# Mutating an antibody Fv against an SseB family protein

The target was an SseB family protein from Carbonactinospora thermoautotrophica, possibly a single domain of it. Its site comprised helical segments, a short strand and adjoining loops.

Target sequence: MSETGPEGLQNSMEAALARLVDGGDHLEFLQALAGSEVLLPQPEGHGEQTVLPIMQEQDGQQFIPAFTSTERLAEAGLADQEVVAVGGAELGAHWPADPLPLTLNPGSEISVAVPPEAMRALPNLLGS

Starting Fv: VH: QVQLQQSGSELVRPGASVKLSCKASGYTFTRYIMHWVKQRPGQGLEWIGTIFPRNGKIYYDEKFKNKATLTVDTSSSTAFMQLSSLTSEDSAVYFCTRTPDGRTLSDRLDYWGQGTLVTVSA VL: QAVVTQESALTTSPGETVTLTCRSSTGTVFEILFANWVQEKPDHFFTGLIGDFGERVPGVPARFSGSLIGHKAALTITGAQTEDESVYFCALRHKNILVFGGGTKLTVL

In silico complex, binder last:
């Protein structure tokens, strides 16, 4: 009965986010991210390829956005945005050499920035 | 200009209690986690506990569970630590320091208070 | 629980490169990615140098860098200066606990 919701992966990742914000273990969070899917916004005209979109903070710092649910997309003003679901470990395996952080749920009252080194470690955390 | 301003030195007798304060300024108090750290002569640092101003959640090192009580007053952006049943082992300098809350997966103990000296003397 | 170990003392000279290390008795390689480095200058003046993943705290000179070397966190000072004479602590998060090392006294002669 535990994983019967329509967004079972969202529930697991949202639970990990809630624990992290309340002082949860960073390694436990990264393990959850590695085993979860996240939604990547896709720019118009991207074709069949998945791209790593770039967004900018108010201070000009750049990041790659990802979302744990369509509700979080809506909170960020991206309710109509095309997305693709990608596994955290898969993202990490292909994380660029010229790295930006991944920011989960930007524009939300809960948002987590994941440094490039942590993203690249995700494939090694899968199944641990 | 982030600042953690701690209360002044305390000279107390064994068995007493003392309440130390750490007033934060220059940042949003509820966006950061406050830690308390003990330093005895000889340079060691011991983590005492951590409090989340956003929701009041607290974690203590097991050694300090029955010694320290952490609280916050978000309206004054101030963290407090009460030390009870003081002994000579409690003579130390006590620091507050902050890290971002869990919304940044990058802890950094970037700012520290100036420390409060507590001397327990008969 | 976890014990965090640092060199007790190191000596270097102005212009030299020196590396301080930090090891956890129970930590995995990934716990070391979360090592923080803090400088204590005289009269209990503490400042953060390096956060998780080697991220330098804003305003810290570029000669300070954090890295992972084997199973140890490392703080490297490239081109040490006389004002770098200080005690350096590392801190590791283990579950919900913050664990400090014993500190390394760096002497710059």
């Amino acid at each position: 009965m535990s994983e019967t919701g329509p967004e079972g992966l969202q529930n697991s990742m949202e639970a990990a986010l809630a624990r992290l914000v309340d002082g949860g273990d960073h390694l436990e969070f990264l393990q959850a991210l590695a085993g979860s899917e996240v939604l990547l916004p896709q720019p118009e005209g991207h074709g069949e390829q998945t791209v790593l979109p770039i967004m900018q903070e108010q201070d000009g710092q750049q990041f790659i956005p990802a979302f744990t649910s369509t509700e979080r997309l809506a909170e960020a003003g991206l309710a109509d945005q095309e997305v693709v679901a990608v596994g955290g470990a898969e993202l990490g395996a292909h994380w660029p050499a010229d790295p930006l952080p991944l920011t989960l749920n930007p524009g939300s009252e809960i948002s987590v920035a994941v440094p490039p080194e942590a993203m690249r470690a995700l494939p090694n955390l899968l199944g641990s | 200009q982030v600042q953690l301003q701690q209360s002044g030195s305390e000279l107390v007798r064994p068995g007493a209690s003392v309440k130390l304060s750490c007033k934060a300024s220059g940042y949003t108090f509820t966006r950061y986690i406050m830690h308390w750290v003990k330093q005895r002569p000889g340079q060691g640092l011991e983590w005492i506990g951590t409090i989340f101003p956003r929701n009041g959640k607290i974690y203590y090192d097991e050694k300090f569970k029955n010694k320290a009580t952490l609280t916050v007053d978000t309206s004054s952006s101030t963290a407090f630590m009460q030390l009870s049943s003081l002994t000579s082992e409690d003579s130390a300098v006590y620091f507050c320091t902050r890290t971002p809350d869990g919304r940044t997966l990058s802890d950094r103990l970037d700012y520290w208070g100036q420390g409060t000296l507590v001397t327990v003397s008969a | 629980q976890a014990v965090v170990t640092q060199e007790s003392a190191l000596t270097t000279s102005p212009g030299e490169t020196v590396t301080l290390t930090c090891r956890s008795s129970t930590g995995t390689v990934f716990e070391i990615l979360f090592a923080n480095w803090v400088q204590e200058k005289p009269d209990h003046f503490f400042t953060g140098l390096i956060g998780d993943f080697g991220e330098r705290v804003p305003g810290v000179p570029a000669r300070f860098s954090g890295s992972l070397i084997g199973h140890k966190a490392a703080l490297t000072i490239t081109g040490a200066q006389t004002e770098d004479e200080s005690v350096y602590f590392c801190a590791l998060r283990h579950k919900n606990i913050l664990v400090f090392g014993g500190g390394t006294k760096l002497t710059v002669l």

Every structure and outcome here was computed from models of the complex, not measured. Numbering is sequential along each chain. Antibody residues carry VH or VL, and unprefixed residues are the target's.

Initially, CDR-H2 faced Val21, Asp22 and Gly23, CDR-H3 paired with the strand backbone at Ala113, and VL phenylalanines covered nearby helices. Each round was compared with the parent sequence, the best design up to then.

## Round 1: VH Arg54→Lys

Predicted binding was unchanged by VH Arg54→Lys, so the parent sequence stayed. In CDR-H2, arginine had formed a salt bridge with Asp22 and a hydrogen bond to the Val21 backbone, whereas lysine only grazed Glu109. These exposed polar contacts apparently contributed little here.

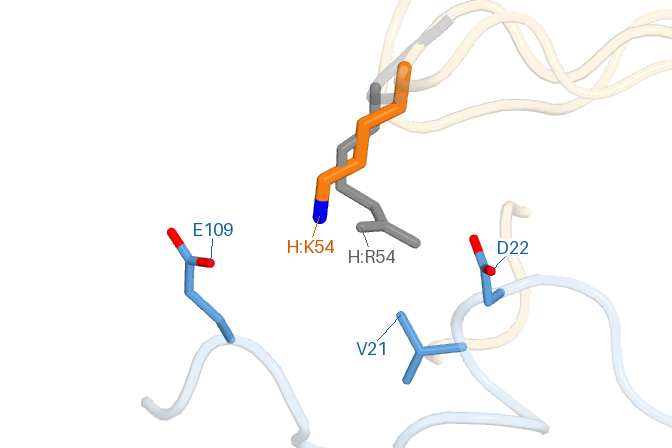
VH Arg54→Lys, with the old side chain gray, the new one orange, and target Val21, Asp22 and Glu109 blue. The close-ups each come from a single predicted structure, whose polar contacts are dashed; the text counts only contacts that most of the models share.

## Round 2: VH Arg103→Gln + VL Phe53→Glu

VH Arg103→Gln + VL Phe53→Glu reduced predicted binding and was dropped. The arginine had hydrogen-bonded to the backbones of Glu109 and Ala113, while the CDR-L2 ring had rested against Pro115 and Ala118. The variant could not be placed reliably. Putting a charge on that nonpolar patch may have been costly, but neither mutation was tested alone.

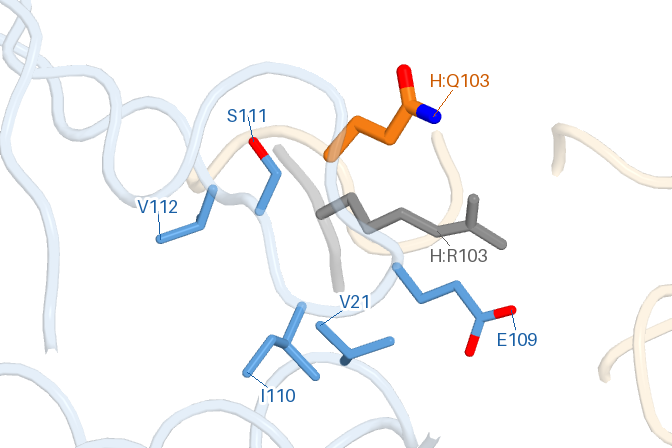
VH Arg103→Gln with target Val21, Glu109, Ile110, Ser111 and Val112.

## Round 3: VL Phe30→Asp

VL Phe30→Asp was expected to enhance affinity and entered the parent sequence. The CDR-L1 ring had contacted Leu27, Ala121 and Leu125. Aspartate kept only Leu27, while VH Arg103 gained contact with Val21. Losing hydrophobic contact does not readily explain a gain, though the smaller residue may have let the Fv settle differently.

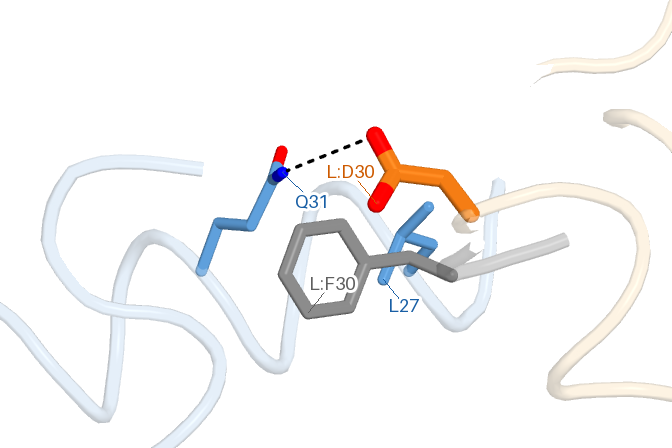
VL Phe30→Asp with target Leu27 and Gln31, the old binder superimposed on the new pose.

## Round 4: VL Asp52→Arg + VL Arg93→Leu

Predicted binding fell with VL Asp52→Arg + VL Arg93→Leu, and both were discarded. VL Arg93 in CDR-L3 had hydrogen-bonded to His26 and the Gly24 backbone, which a leucine side chain cannot do. VL position 52 stayed marginal, its arginine just brushing Asp25, His26 and Leu27. The lost bonds plausibly mattered, although VH Asp107 picked up one to His26.

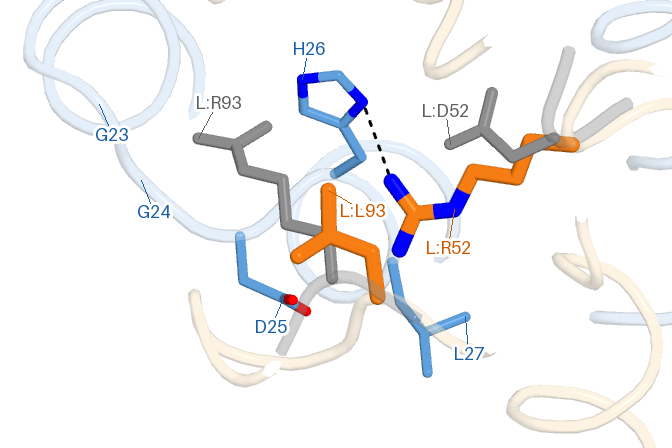
VL Asp52→Arg + VL Arg93→Leu with target Gly23, Gly24, Asp25, His26 and Leu27.

## Round 5: VH Leu105→Gly

VH Leu105→Gly greatly reduced predicted binding and was rejected. This CDR-H3 leucine had nestled among Leu20, His26, Phe29, Leu30, Val114 and Pro115 while its backbone bonded to Ala113. With glycine, no dependable pose emerged. Removing the side chain probably emptied a hydrophobic pocket and loosened the loop.

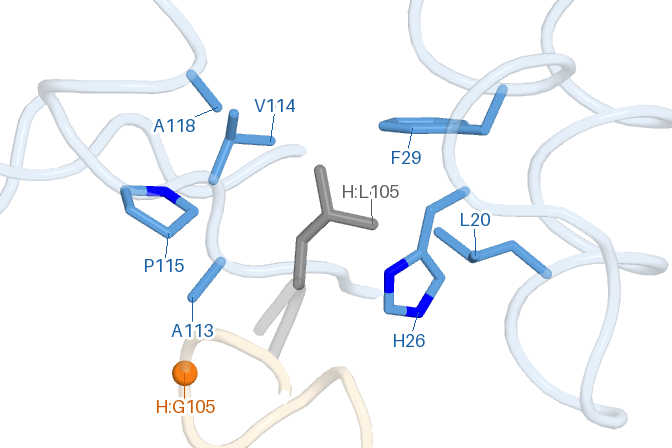
VH Leu105→Gly superimposed on the earlier pose, with target Leu20, His26, Phe29, Ala113, Val114, Pro115 and Ala118.

## Round 6: VH Tyr59→Pro + VL Leu33→Val

VH Tyr59→Pro + VL Leu33→Val left predicted binding about the same and was not retained. The tyrosine had only skimmed Asp22, and the leucine Leu27 and Leu125. Neither replacement held a lasting contact, but VL Ile32 now met Ala121 and Leu125, perhaps offsetting these small losses.

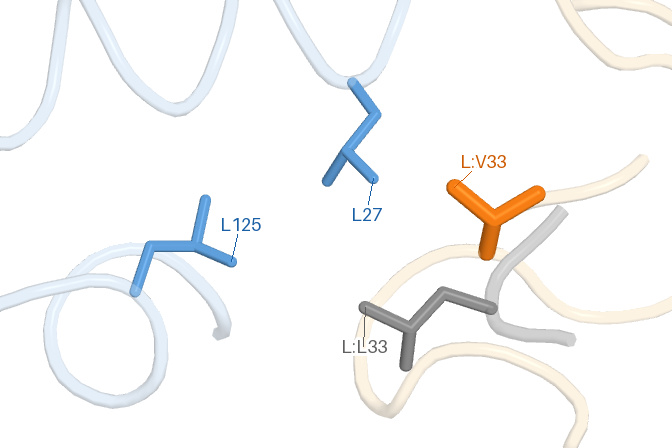
VL Leu33→Val with target Leu27 and Leu125.

## Round 7: VH Leu105→Glu + VL Phe53→Asn

A large drop in predicted binding followed VH Leu105→Glu + VL Phe53→Asn, so the parent sequence stood. The leucine had filled the pocket, the phenylalanine had lain against Leu30 and Ala118, and the variant's placement was uncertain. Burying a carboxylate among nonpolar residues is expensive, but losing the ring could also have contributed.

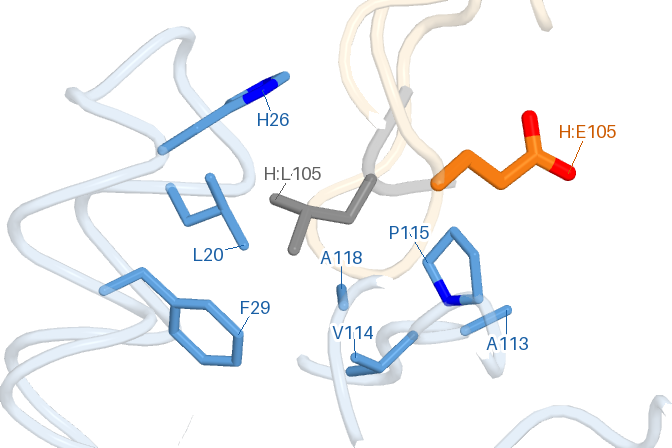
VH Leu105→Glu superimposed on the earlier pose, with target Leu20, His26, Phe29, Ala113, Val114, Pro115 and Ala118.

## Round 8: VH Arg103→Tyr + VH Asp107→Asn + VL Phe34→Ser + VL Lys95→His

VH Arg103→Tyr + VH Asp107→Asn + VL Phe34→Ser + VL Lys95→His was expected to reduce affinity sharply and was set aside. VH Arg103 had engaged Val21 and Ala113, and VH Asp107 had grazed His26. VL Phe34 had covered His26, Leu27 and Leu30, while the VL Lys95 backbone had bonded to Asp25. No trustworthy pose resulted, and no single mutation could be blamed.

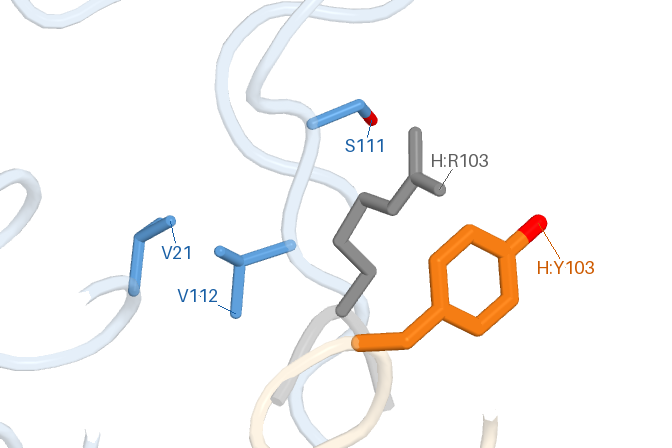
VH Arg103→Tyr with target Val21, Ser111 and Val112.

## Round 9: VH Lys57→Gln

With VH Lys57→Gln, predicted binding was essentially unchanged, and lysine was kept. It had made only glancing contact with Asp22, and glutamine made no persistent contact. A charge at this edge of CDR-H2 seemed dispensable.

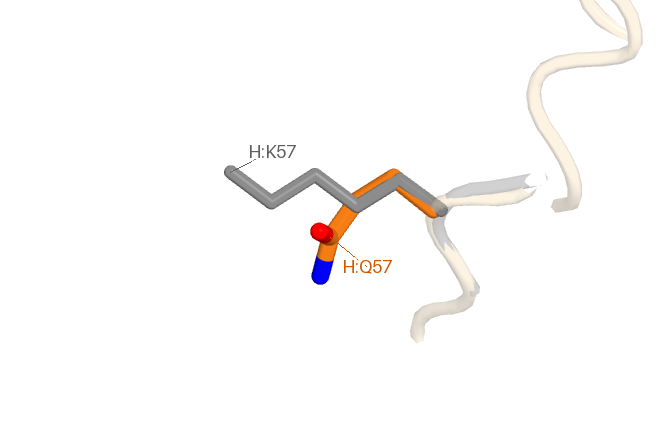
VH Lys57→Gln, the old binder superimposed on the new pose, with no target residue near enough to draw.

## Round 10: VH Gly102→Asn + VL Thr28→Asp

VH Gly102→Asn + VL Thr28→Asp greatly improved predicted binding, creating a new parent sequence. The CDR-H3 glycine had scarcely reached Leu20 and Val112. Asparagine lay against Leu20 and hydrogen-bonded to His26 and the backbones of Leu20 and Gly24. VH Asn55 and VH Tyr59 gained bonds to the Asp22 and Gly23 backbones, while VH Arg54 lost its salt bridge.

VL position 28 stayed clear of the target throughout. The amide, able both to donate and to accept hydrogen bonds, was therefore the likelier cause, though it was not introduced alone.

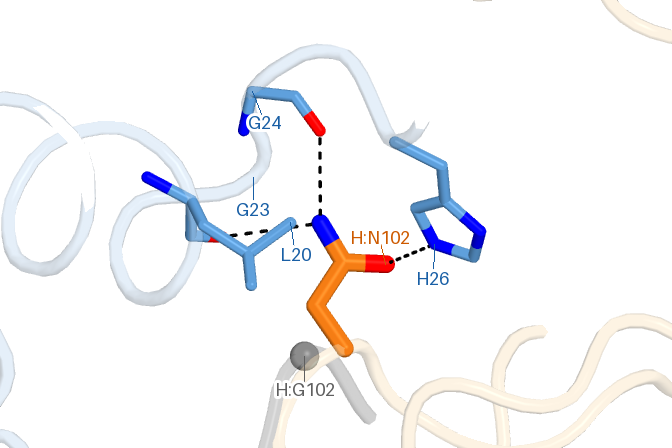
VH Gly102→Asn with target Leu20, Gly23, Gly24 and His26.

## Round 11: VH Arg54→Leu + VL Arg93→Ser

Predicted binding was reduced by VH Arg54→Leu + VL Arg93→Ser, and neither was kept. VH Arg54 had leaned on Val21 and bonded to its backbone, while VL Arg93 had just reached His26. Both replacements lost contact. Since lysine had been tolerated at VH 54, a long basic side chain may suffice there, or the cost may have come from VL 93.

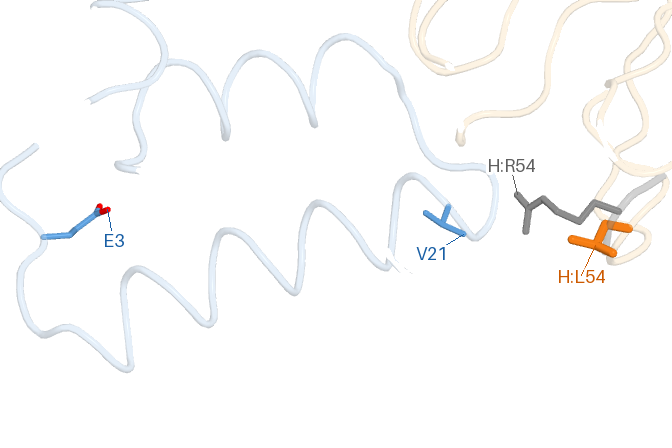
VH Arg54→Leu with target Glu3 and Val21.

## Round 12: VH Phe52→Ile + VH Leu105→Phe

VH Phe52→Ile + VH Leu105→Phe was expected to reduce affinity substantially and went no further. Isoleucine largely gave up the ring's contact with Gly23. VH Phe105 still occupied the pocket but lacked the backbone bond to Ala113, and VL Phe53 lost Leu30. The bulkier residue may have pushed CDR-H3 off the strand, although the mutations' effects were not separated.

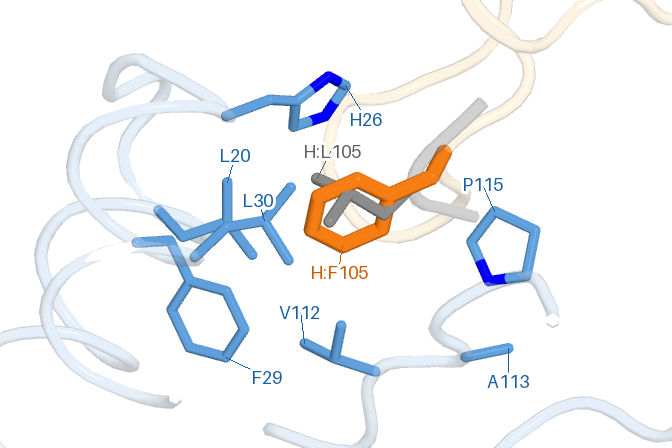
VH Leu105→Phe with target Leu20, His26, Phe29, Leu30, Val112, Ala113 and Pro115.

## Round 13: VH Leu105→Val + VH Asp107→Gln + VH Leu109→Phe + VL Glu55→Met

Predicted binding improved with VH Leu105→Val + VH Asp107→Gln + VH Leu109→Phe + VL Glu55→Met, and all joined the parent sequence. Valine gave up Leu20 and Val114 but kept His26, Phe29, Leu30 and the Ala113 backbone bond. VH 107 still only brushed His26, VH 109 stayed off the target, and VL Ile32 gained Leu27.

In CDR-L2, methionine kept the glutamate's contact with Glu117, possibly relieving repulsion between like charges. No individual mutation could be credited.

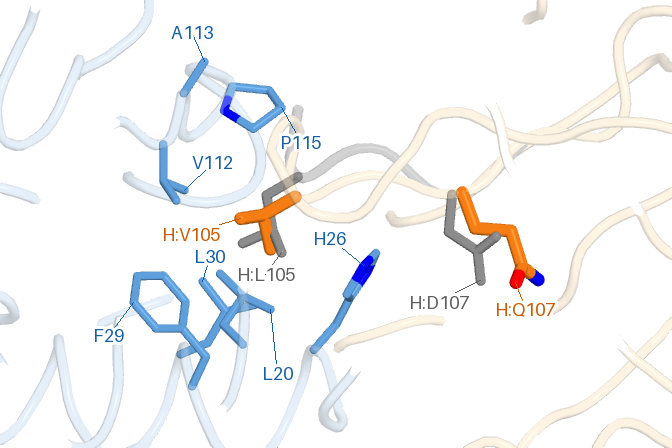
VH Leu105→Val + VH Asp107→Gln with target Leu20, His26, Phe29, Leu30, Val112, Ala113 and Pro115.

## Round 14: VH Asn102→Leu

VH Asn102→Leu caused a steep fall in predicted binding, so asparagine remained. Similarly sized leucine contacted Leu20, Gly23, Gly24 and His26, and its backbone bonded to His26. However, the bonds to the Leu20 and Gly24 backbones vanished, as did that between VH Asn55 and Asp22. This lone mutation suggested that the position needed hydrogen bonding more than bulk.

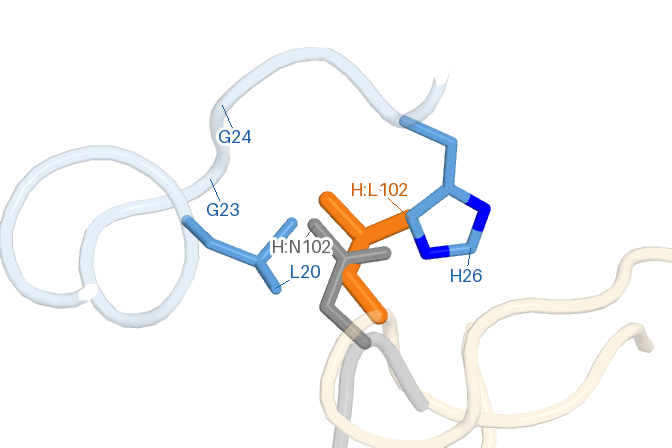
VH Asn102→Leu with target Leu20, Gly23, Gly24 and His26.

## Round 15: VH Phe52→Tyr + VH Asn102→Ser

VH Phe52→Tyr + VH Asn102→Ser lowered predicted binding and was not adopted. Tyrosine covered Gly23 as phenylalanine had. Serine bonded to the Leu20 backbone and, through its own backbone, to His26, but missed Gly24. The short hydroxyl probably replaced the amide only partly, though a cost from tyrosine was not excluded.

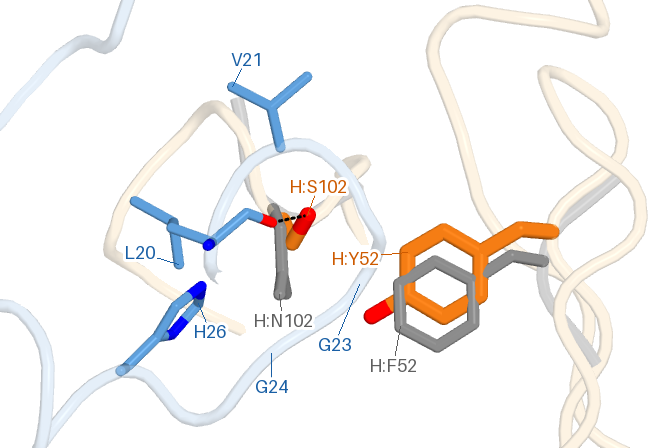
VH Phe52→Tyr + VH Asn102→Ser with target Leu20, Val21, Gly23, Gly24 and His26.

## The final design and the target's preferences

The best design came from round 13 and also carried the mutations of rounds 3 and 10. Its interface was confidently modelled, and its predicted binding far exceeded that of the starting Fv.

Final Fv: VH: QVQLQQSGSELVRPGASVKLSCKASGYTFTRYIMHWVKQRPGQGLEWIGTIFPRNGKIYYDEKFKNKATLTVDTSSSTAFMQLSSLTSEDSAVYFCTRTPDNRTVSQRFDYWGQGTLVTVSA VL: QAVVTQESALTTSPGETVTLTCRSSTGDVDEILFANWVQEKPDHFFTGLIGDFGMRVPGVPARFSGSLIGHKAALTITGAQTEDESVYFCALRHKNILVFGGGTKLTVL

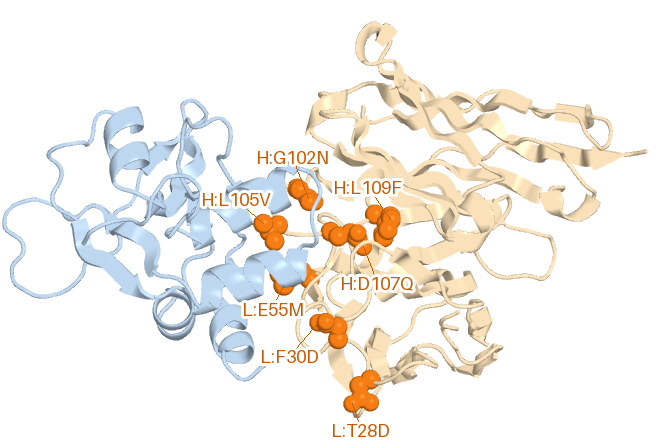
The final complex, with the target pale blue, the binder pale orange and side chains differing from the start as orange spheres.

The predictions favored an interface centered on CDR-H3. At VH 102 they preferred an amide bonding to His26 and the Leu20 and Gly24 backbones. At VH 105 they preferred leucine or valine, seated against His26, Phe29 and Leu30 with the backbone paired to Ala113.

Evidence elsewhere came mostly from combined mutations. It supported keeping VH Arg103 beside the strand, VL Arg93 near His26, a ring at VH 52 over Gly23 and another at VL 53 over Leu30 and Ala118. Aspartate was preferred to phenylalanine at VL 30, while salt bridges to Asp22 seemed optional.

The clearest things to avoid were leucine at VH 102 and glycine at VH 105. Designs with a charged or aromatic residue at VH 105, or a polar one at VL 53, were also predicted to bind less well.